Mutating an antibody Fv against Natterin-4

The target was Natterin-4 from Zophobas morio: MAGNTPFYWTNSCVADKTVPPMAVPMGFDHQGHPIYVGRAHFNNELTPAHVVPAKRLAYVPHNGKEHCVENYQLLCINLKWVSAHGGKVPPGAVQAGHNKDGSPLYVGRVCHGGSWIIGKIHPKFSVCYFPCQGKELTANSYEALVCQM

The starting Fv, numbered sequentially along each chain, was: VH: DVQLQESGPSLVKPSQTLSLTCSVTGDDITLYLWSWIRKFPGNRLEYMGFVYDPRLLYYNPSLKSRISITRDTSKNQYYLDLNSVTTEDTATYYCANYALDYWGQGTLVTVSA VL: DIVLTQSPATLSVTPGNSVSLSCRASQSISNSLHWYQQKSHESPRLLIKYASTRESGIPSRFSGSGSGTDFTLSINSVETEDFGMYFCQQSNSRPFTFGGGTKLEIK

Predicted structure:
């Protein structure tokens, strides 16, 4: 656990049956399966992931598509969601990682079709990308995950 | 398959706290949201609430601050505490998952002096 | 709270005949209506989810229909094991609520 950091990332995978008690549940699906904030390496980027351990599913958005990932990190500790738009992030936004070219990627979520989906806020391209039904979609309005400190 | 079993006292005196345990087998409770439901005499069912952890829970407003639903992941159990009971709290209490497709067998709790 | 009104309160039927049970919601609940059977001394058993989707292991004589505010559970050719209480339940809005039940009994 990082000493003064208000949050941390813990390794996990879709094969795991348990979720660390400090992992951040962001909501649940219509069947009551908790949805978690994660991040994963995919094609030389470190990007937010939409994680549903009870269904053994984890998704990232990349190059117009939704991609399954098997290994990821789960975000642990308390944070809050703040409205944002246009690829912008408020002060204290949680950076999950970076694109291939080193530009930062931030944790976001998008309400789409009545459901909250974890996505990657990409300031360079002024949108939040999110995985949906095999595709990578975009949103101009979203919520950014923010560390209160 | 997931199996649920309620346990606790069958008789509770008015003004006391009703405390029930749901023991879950067949899967880890951290993978799901868990509910309590009760059935009054006369066949009226009431959804009481659900728990995942303190950051993600819900209590029926009809129970106000009298209800608490908690879990213990090391025992694979979750709990119902209902404070300041009256005879109107006499019911059969069920644990269930969030979608209400897995139910325990139910336990009758009678509140009487 | 969303009120679910079930009718009739009691339904007497000869085995082999078909019946329909009604559930009416006080406001639209889309298709978020589920049907349960409960026999004496048993826990509720999910029959139909989301108005019309039969739960795994439920006999095909059970079917559900409706959307919005008016929902129907149909039992084609009632068998003796079908007698008991039937409840509808909505998951559209919290708190989740149940109907008052319909008792299905032998005529």
């Amino acid at each position: 656990m990082a000493g003064n950091t208000p949050f941390y990332w813990t390794n996990s995978c879709v094969a795991d049956k348990t979720v660390p008690p400090m992992a951040v549940p962001m909501g649940f699906d219509h069947q009551g399966h908790p949805i978690y904030v994660g991040r994963a390496h995919f094609n030389n980027e470190l990007t937010p992931a939409h994680v549903v351990p009870a269904k053994r599913l984890a998704y990232v958005p990349h190059n117009g598509k939704e991609h399954c990932v098997e290994n990821y990190q789960l975000l642990c500790i308390n944070l809050k969601w703040v409205s944002a738009h246009g690829g912008k992030v408020p002060p204290g936004a949680v950076q999950a990682g970076h694109n291939k070219d080193g530009s930062p990627l931030y944790v976001g979520r998008v309400c789409h079709g009545g459901s909250w989906i974890i996505g990657k806020i990409h300031p360079k391209f002024s949108v939040c990308y999110f995985p949906c039904q095999g595709k990578e979609l975009t949103a101009n309005s979203y919520e950014a995950l923010v560390c209160q400190m | 398959d997931v199996q649920l079993q309620e346990s606790g006292p069958s008789l509770v005196k008015p003004s006391q706290t009703l405390s029930l345990t749901c023991s879950v087998t067949g899967d880890d409770i951290t993978l799901y949201l868990w509910s309590w439901i009760r059935k009054f005499p006369g066949n009226r069912l009431e959804y009481m609430g659900f728990v995942y952890d303190p950051r993600l829970l819900y209590y029926n407003p009809s129970l106000k601050s009298r209800i608490s639903i908690t879990r213990d992941t090391s025992k694979n159990q979750y709990y119902l505490d209902l404070n300041s009971v009256t005879t109107e709290d006499t019911a059969t209490y069920y644990c269930a998952n969030y979608a209400l497709d897995y139910w325990g067998q139910g336990t009758l709790v009678t509140v009487s002096a | 709270d969303i009120v679910l009104t079930q009718s009739p309160a009691t339904l007497s039927v000869t085995p082999g005949n078909s019946v329909s049970l009604s559930c009416r919601a006080s406001q639209s609940i889309s298709n978020s209506l589920h049907w349960y059977q409960q026999k004496s001394h048993e826990s509720p058993r999910l029959l139909i989810k989301y108005a019309s989707t039969r739960e795994s292991g439920i006999p095909s004589r059970f079917s559900g229909s409706g959307s919005g505010t008016d929902f129907t559970l149909s039992i084609n050719s009632v068998e003796t094991e079908d007698f008991g209480m039937y409840f509808c339940q909505q998951s559209n809005s919290r708190p989740f609520t149940f109907g008052g039940g319909t008792k299905l009994e032998i005529k």

Every structure and every effect on binding described here came from computation, not from experiment.

The first mutant carried heavy-chain Leu56Phe, in CDR-H2. What the leucine touched was unknown, since the starting Fv could not be placed reliably on the target. Predicted affinity rose, and the mutant became the working design. Phe56 rested against target Pro25 and Phe28, a nonpolar patch that probably suited a broad aromatic ring better than a branched side chain.

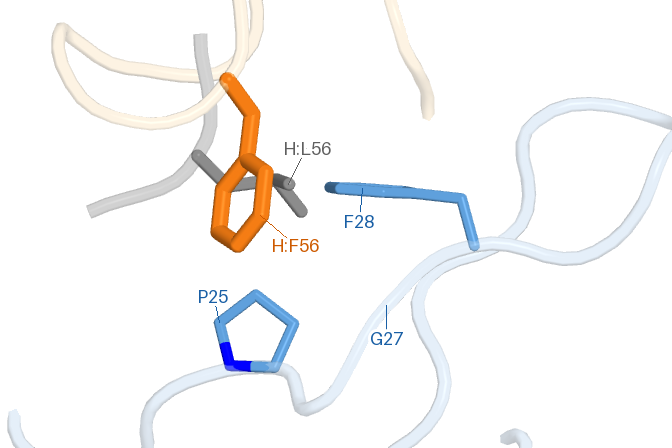
Heavy-chain Leu56Phe, with the old side chain in gray, the new one in orange, and target Pro25, Gly27 and Phe28 in blue. These views use one predicted model apiece and draw its polar contacts as dashes; only those that persist from model to model count as bonds in the text.

Next came heavy-chain Leu31Asp + Tyr52Met. Leu31, in CDR-H1, had touched target Lys17 and Ala54, while Tyr52, in CDR-H2, had lain against target Pro25, Phe28 and Pro34 and hydrogen-bonded to Tyr36. The pair was a heavy loser for predicted binding and was discarded. No dependable binding geometry emerged. Losing the ring at position 52 was a plausible cause, although this mutant could not separate the two changes.

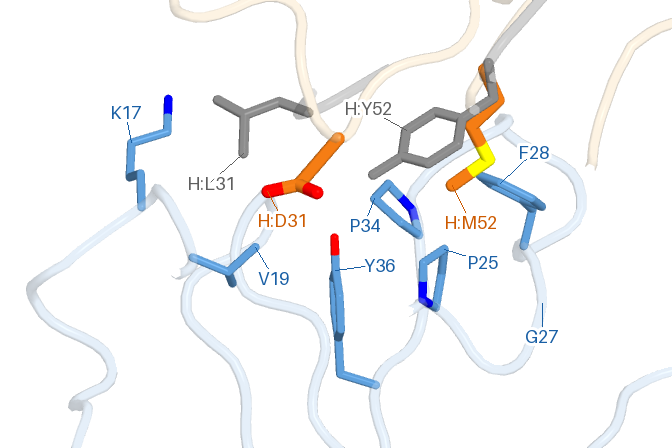
Heavy-chain Leu31Asp + Tyr52Met, overlaid on the earlier design's pose near target Lys17, Pro25, Phe28, Pro34 and Tyr36.

Heavy-chain Tyr98Gln + Ala99Ser altered CDR-H3, where Tyr98 had covered target Gln31 and Gly32 and Ala99 had grazed Gln31. Modelled binding moved sharply downward, and the working design was retained. The mutant had no convincing position on the target. Glycine leaves its backbone exposed to a flat ring, so the flexible glutamine may have been a poor cover for target Gly32, though the serine may also have contributed.

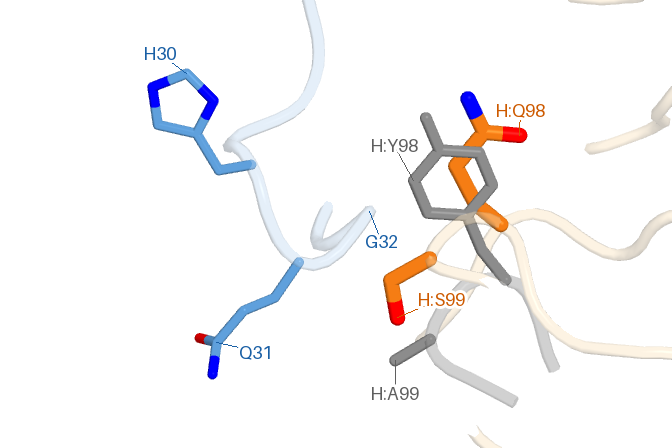
Heavy-chain Tyr98Gln + Ala99Ser beside target His30, Gln31 and Gly32.

Heavy-chain Arg55Met + Tyr98Trp replaced the same tyrosine along with a CDR-H2 arginine that had brushed target Val24 and Pro25. Predicted affinity fell steeply, and neither mutation was kept. The complex could no longer be modelled reliably. Tryptophan might have been too bulky for the site, or the arginine might have mattered more than its light contacts suggested.

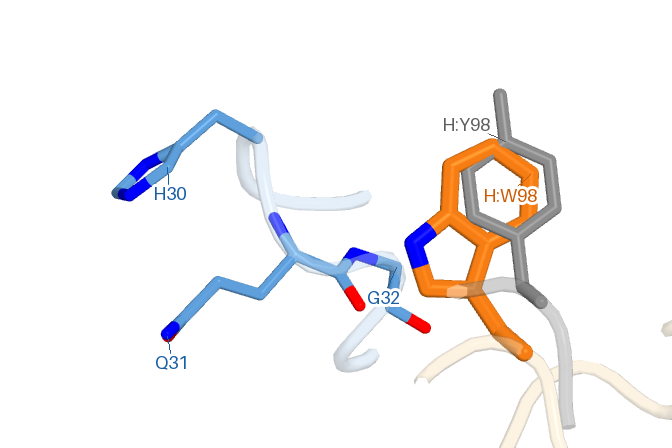
Heavy-chain Tyr98Trp beside target His30, Gln31 and Gly32.

Heavy-chain Tyr32Arg exchanged a CDR-H1 ring that had leaned on target His33. The mutation was a winner for predicted binding and joined the working design. Arg32 formed a hydrogen bond to that histidine, while heavy-chain Asp27 lost its salt bridge to target Lys17. The long, flexible hydrogen-bond donor apparently fitted this polar spot well enough to outweigh the loss.

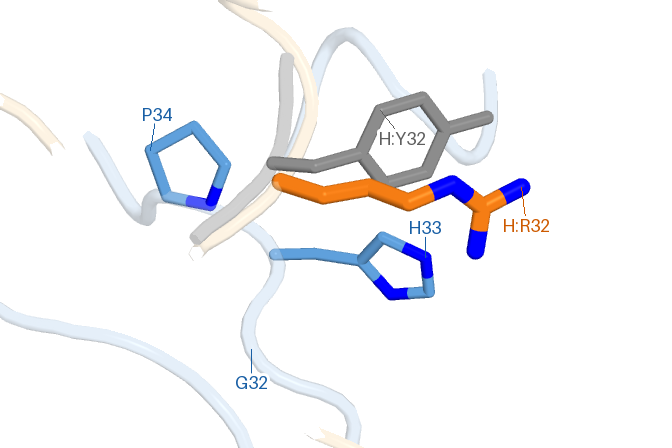
Heavy-chain Tyr32Arg with target Gly32, His33 and Pro34.

The next mutant combined heavy-chain Leu31Asp + light-chain Arg94Glu. The leucine had sat against target Lys17 and Ala54, whereas the arginine, in CDR-L3, had made no lasting contact. Modelled binding moved upward, and both mutations were carried forward. Asp31 still touched Ala54 and formed a salt bridge with Lys17, and heavy-chain Tyr98 gained contact with target His30. Light-chain Glu94 found no consistent partner. Giving the lysine a negative partner again was the likelier explanation, but neither mutation was tested alone.

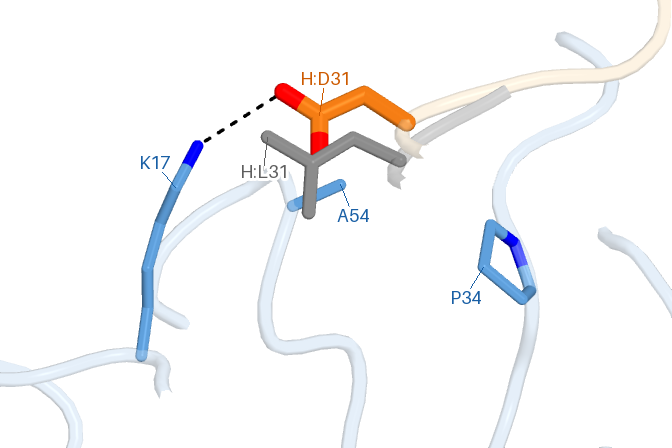
Heavy-chain Leu31Asp with target Lys17, Pro34 and Ala54.

Heavy-chain Asp31Gly then removed the side chain that had paired with target Lys17 and touched Ala54. Predicted affinity fell far below that of the working design, so Asp31 stayed. No credible bound arrangement remained. Glycine offered nothing to either target residue and may also have made CDR-H1 too flexible.

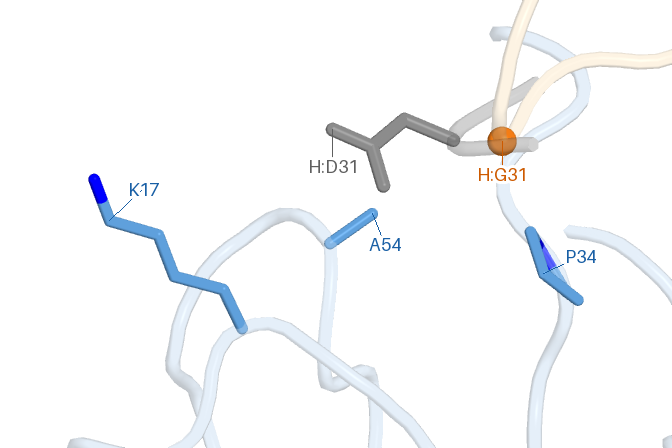
Heavy-chain Asp31Gly near target Lys17, Pro34 and Ala54.

Heavy-chain Arg32Tyr restored the original residue at a position where the arginine now lay against target Gly32 and His33. The reversion was a severe loser for predicted binding and was rejected. The mutant could not be placed with confidence, although an earlier design had accommodated Tyr32. The effect of the ring therefore seemed to depend on its surroundings, perhaps on the neighboring heavy-chain Asp31.

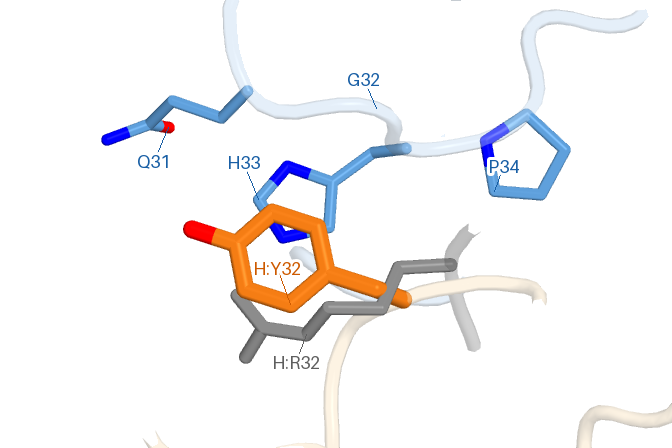
Heavy-chain Arg32Tyr with target Gln31, Gly32, His33 and Pro34.

Heavy-chain Arg55His changed only the arginine that had skimmed target Val24 and Pro25. Computed binding moved downward, and the arginine was retained. His55 made no persistent contact with the target, probably because the shorter side chain could not reach this edge of the site.

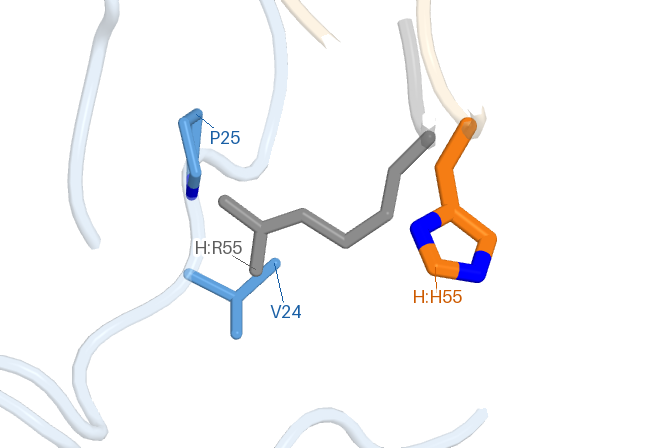
Heavy-chain Arg55His near target Val24 and Pro25.

Heavy-chain Arg32Leu + Arg55Ala replaced two arginines, the first in contact with target Gly32 and His33, the second just reaching Val24 and Pro25. Expected affinity dropped greatly, and the mutant was set aside. Its placement on the target was uncertain. Leucine offered no side-chain hydrogen bonding and alanine had little reach, so either could have been responsible.

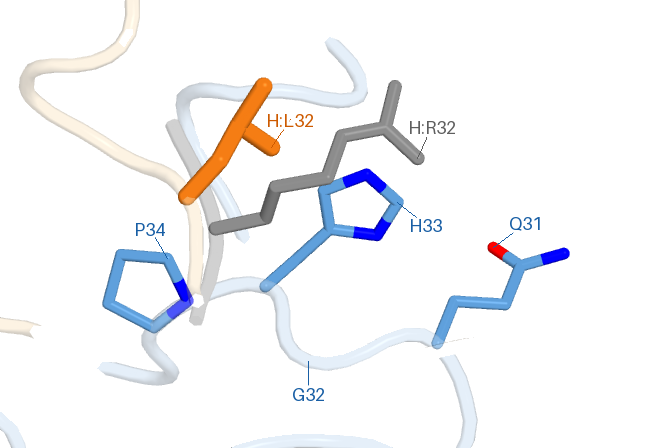
Heavy-chain Arg32Leu, overlaid on the earlier design's pose with target Gln31, Gly32, His33 and Pro34.

Heavy-chain Leu33Thr changed a CDR-H1 residue that had nestled against target Phe28 and Gly32, with its backbone hydrogen-bonded to that of Gly32. This was a major loser in the binding predictions, and Leu33 remained. No well-defined complex was obtained. The shorter, more polar threonine probably covered Phe28 poorly, and its branch close to the main chain may have disturbed the hydrogen bond.

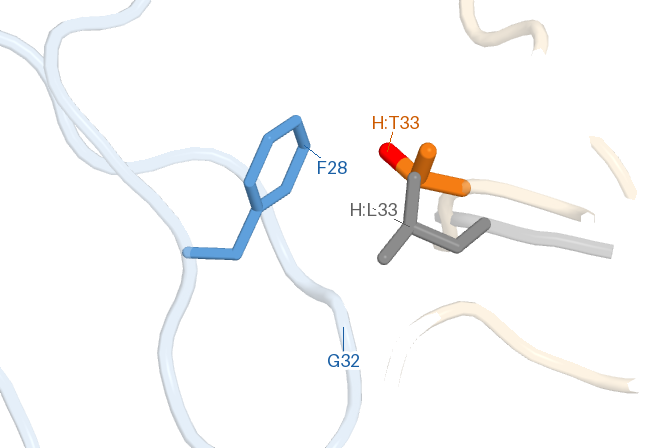
Heavy-chain Leu33Thr beside target Phe28 and Gly32.

In heavy-chain Thr30Glu + Asp31Pro, the threonine had made glancing contact with target Pro34, and the aspartate had engaged Lys17 and Ala54. Modelled binding moved far downward, so the pair was dropped. The mutant lacked a trustworthy bound structure. Proline removed the charge at position 31 and may have distorted CDR-H1, although a cost from the glutamate could not be excluded.

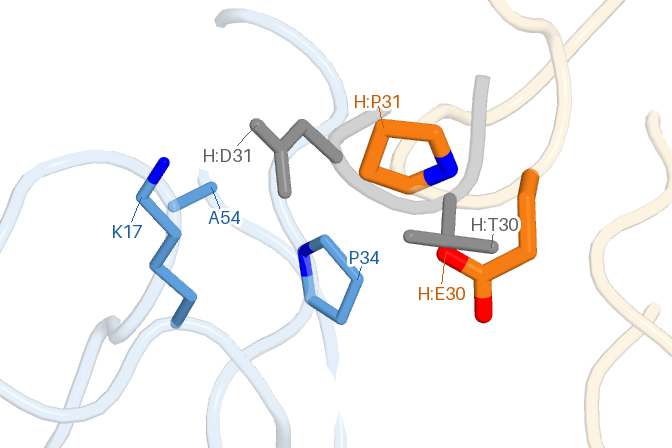
Heavy-chain Thr30Glu + Asp31Pro with target Lys17, Pro34 and Ala54.

Heavy-chain Tyr52Asn put a small amide in place of the ring that at this stage touched target Phe28 and Pro34. Predicted affinity fell sharply, and the working design was unchanged. As with the earlier mutant containing Met52, no reliable complex emerged. Together, the results suggested that this nonpolar surface called for an aromatic partner.

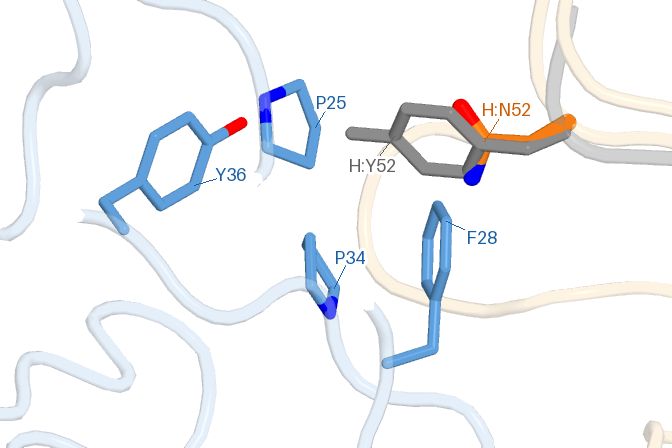
Heavy-chain Tyr52Asn, overlaid on the earlier design's pose with target Pro25, Phe28, Pro34 and Tyr36.

Heavy-chain Phe56Asp + Ala99Val altered two loops. Phe56 had spanned target Val24, Pro25 and Phe28, and Ala99 had lightly met His30 and Gln31. The pair lost by a wide margin in predicted binding and was not adopted. The Fv had no clear position on the target. Placing a carboxylate against a hydrophobic patch was probably costly, and valine may have added crowding at CDR-H3.

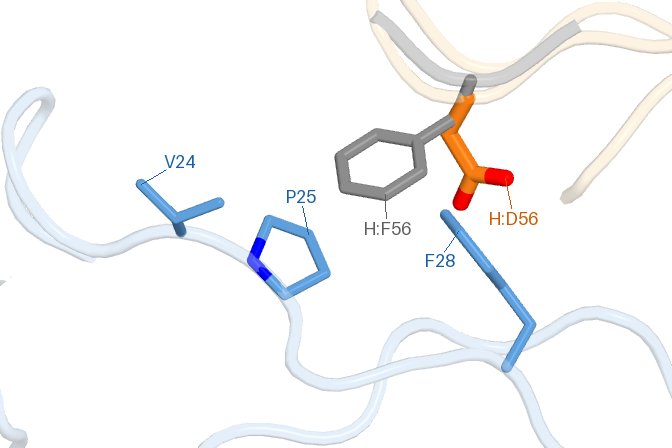
Heavy-chain Phe56Asp, overlaid on the earlier design's pose with target Val24, Pro25 and Phe28.

Heavy-chain Asp31Thr substituted a neutral residue for the aspartate that had contacted target Lys17 and Ala54. Modelled binding moved neither up nor down appreciably, and the working design kept Asp31. Thr31 still touched Ala54, while heavy-chain Asp27 recovered its salt bridge to Lys17 and heavy-chain Asp28 met target Thr18. Nearby residues apparently compensated for the missing charge, which had not been seen with glycine or proline here.

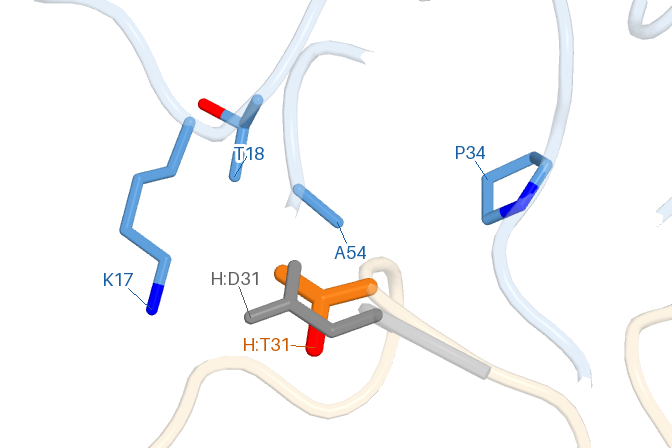
Heavy-chain Asp31Thr with target Lys17, Thr18, Pro34 and Ala54.

Heavy-chain Arg32Asn + Tyr52Phe changed the arginine lying against target Gly32 and His33 and the tyrosine lying against Phe28 and Pro34. Predicted affinity rose, and both mutations entered the working design. Asn32 touched target Gly32 and hydrogen-bonded to the backbone of Gln31, while Phe52 contacted target Pro25 as well as Phe28 and Pro34. The compact amide may have supplied a better-placed hydrogen bond, and the ring may have settled more snugly without its hydroxyl, but their separate contributions were unknown.

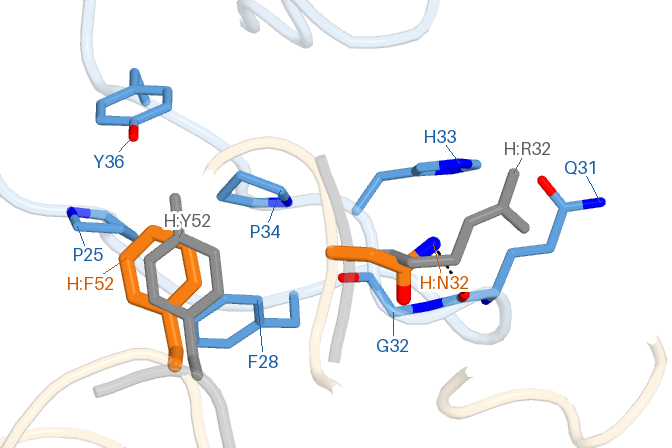
Heavy-chain Arg32Asn + Tyr52Phe among target Pro25, Phe28, Gln31, Gly32, His33 and Pro34.

Heavy-chain Leu33Ile + light-chain Tyr50His changed the leucine that had engaged target Phe28 and Gly32 and a CDR-L2 tyrosine that had grazed His30. The pair was a loser for predicted binding and was left out. Ile33 preserved the leucine's contacts, including the backbone hydrogen bond, whereas His50 had no stable contact. The cost could have come from that small loss or from isoleucine's different shape; the contacts did not settle which.

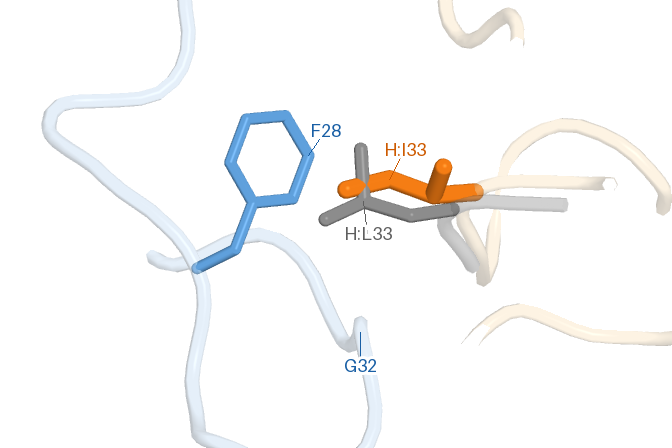
Heavy-chain Leu33Ile beside target Phe28 and Gly32.

The best design overall carried heavy-chain Leu31Asp + Tyr32Asn + Tyr52Phe + Leu56Phe and light-chain Arg94Glu. It was predicted to bind far better than the starting Fv, through a confidently modelled interface.

Its sequence was: VH: DVQLQESGPSLVKPSQTLSLTCSVTGDDITDNLWSWIRKFPGNRLEYMGFVFDPRFLYYNPSLKSRISITRDTSKNQYYLDLNSVTTEDTATYYCANYALDYWGQGTLVTVSA VL: DIVLTQSPATLSVTPGNSVSLSCRASQSISNSLHWYQQKSHESPRLLIKYASTRESGIPSRFSGSGSGTDFTLSINSVETEDFGMYFCQQSNSEPFTFGGGTKLEIK

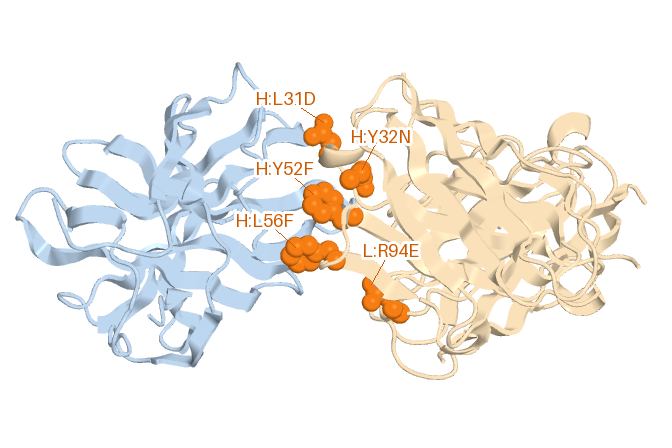
The whole final complex, with the target in pale blue, the Fv in pale orange, and side chains that differ from the start as orange spheres.

The predictions favored an interface carried by the heavy chain. At its nonpolar center, they favored aromatic rings at heavy-chain positions 52 and 56, together covering target Val24, Pro25, Phe28 and Pro34, and leucine at position 33, touching target Phe28 and sharing a backbone hydrogen bond with Gly32. Around this center, they favored heavy-chain Tyr98 over target His30, Gln31 and Gly32, a nonaromatic hydrogen-bonding residue such as asparagine at heavy-chain position 32, and an acidic partner for target Lys17. Heavy-chain Asp31 supplied that charge, although threonine there served about equally well when Asp27 took over the salt bridge.

On the heavy chain, the predictions disfavored glycine at position 31, a return to tyrosine at 32, threonine at 33, asparagine at 52 and histidine in place of Arg55. Evidence from paired mutations alone, and therefore less certain, also argued against proline at 31, a negative charge at 56 and replacing Tyr98.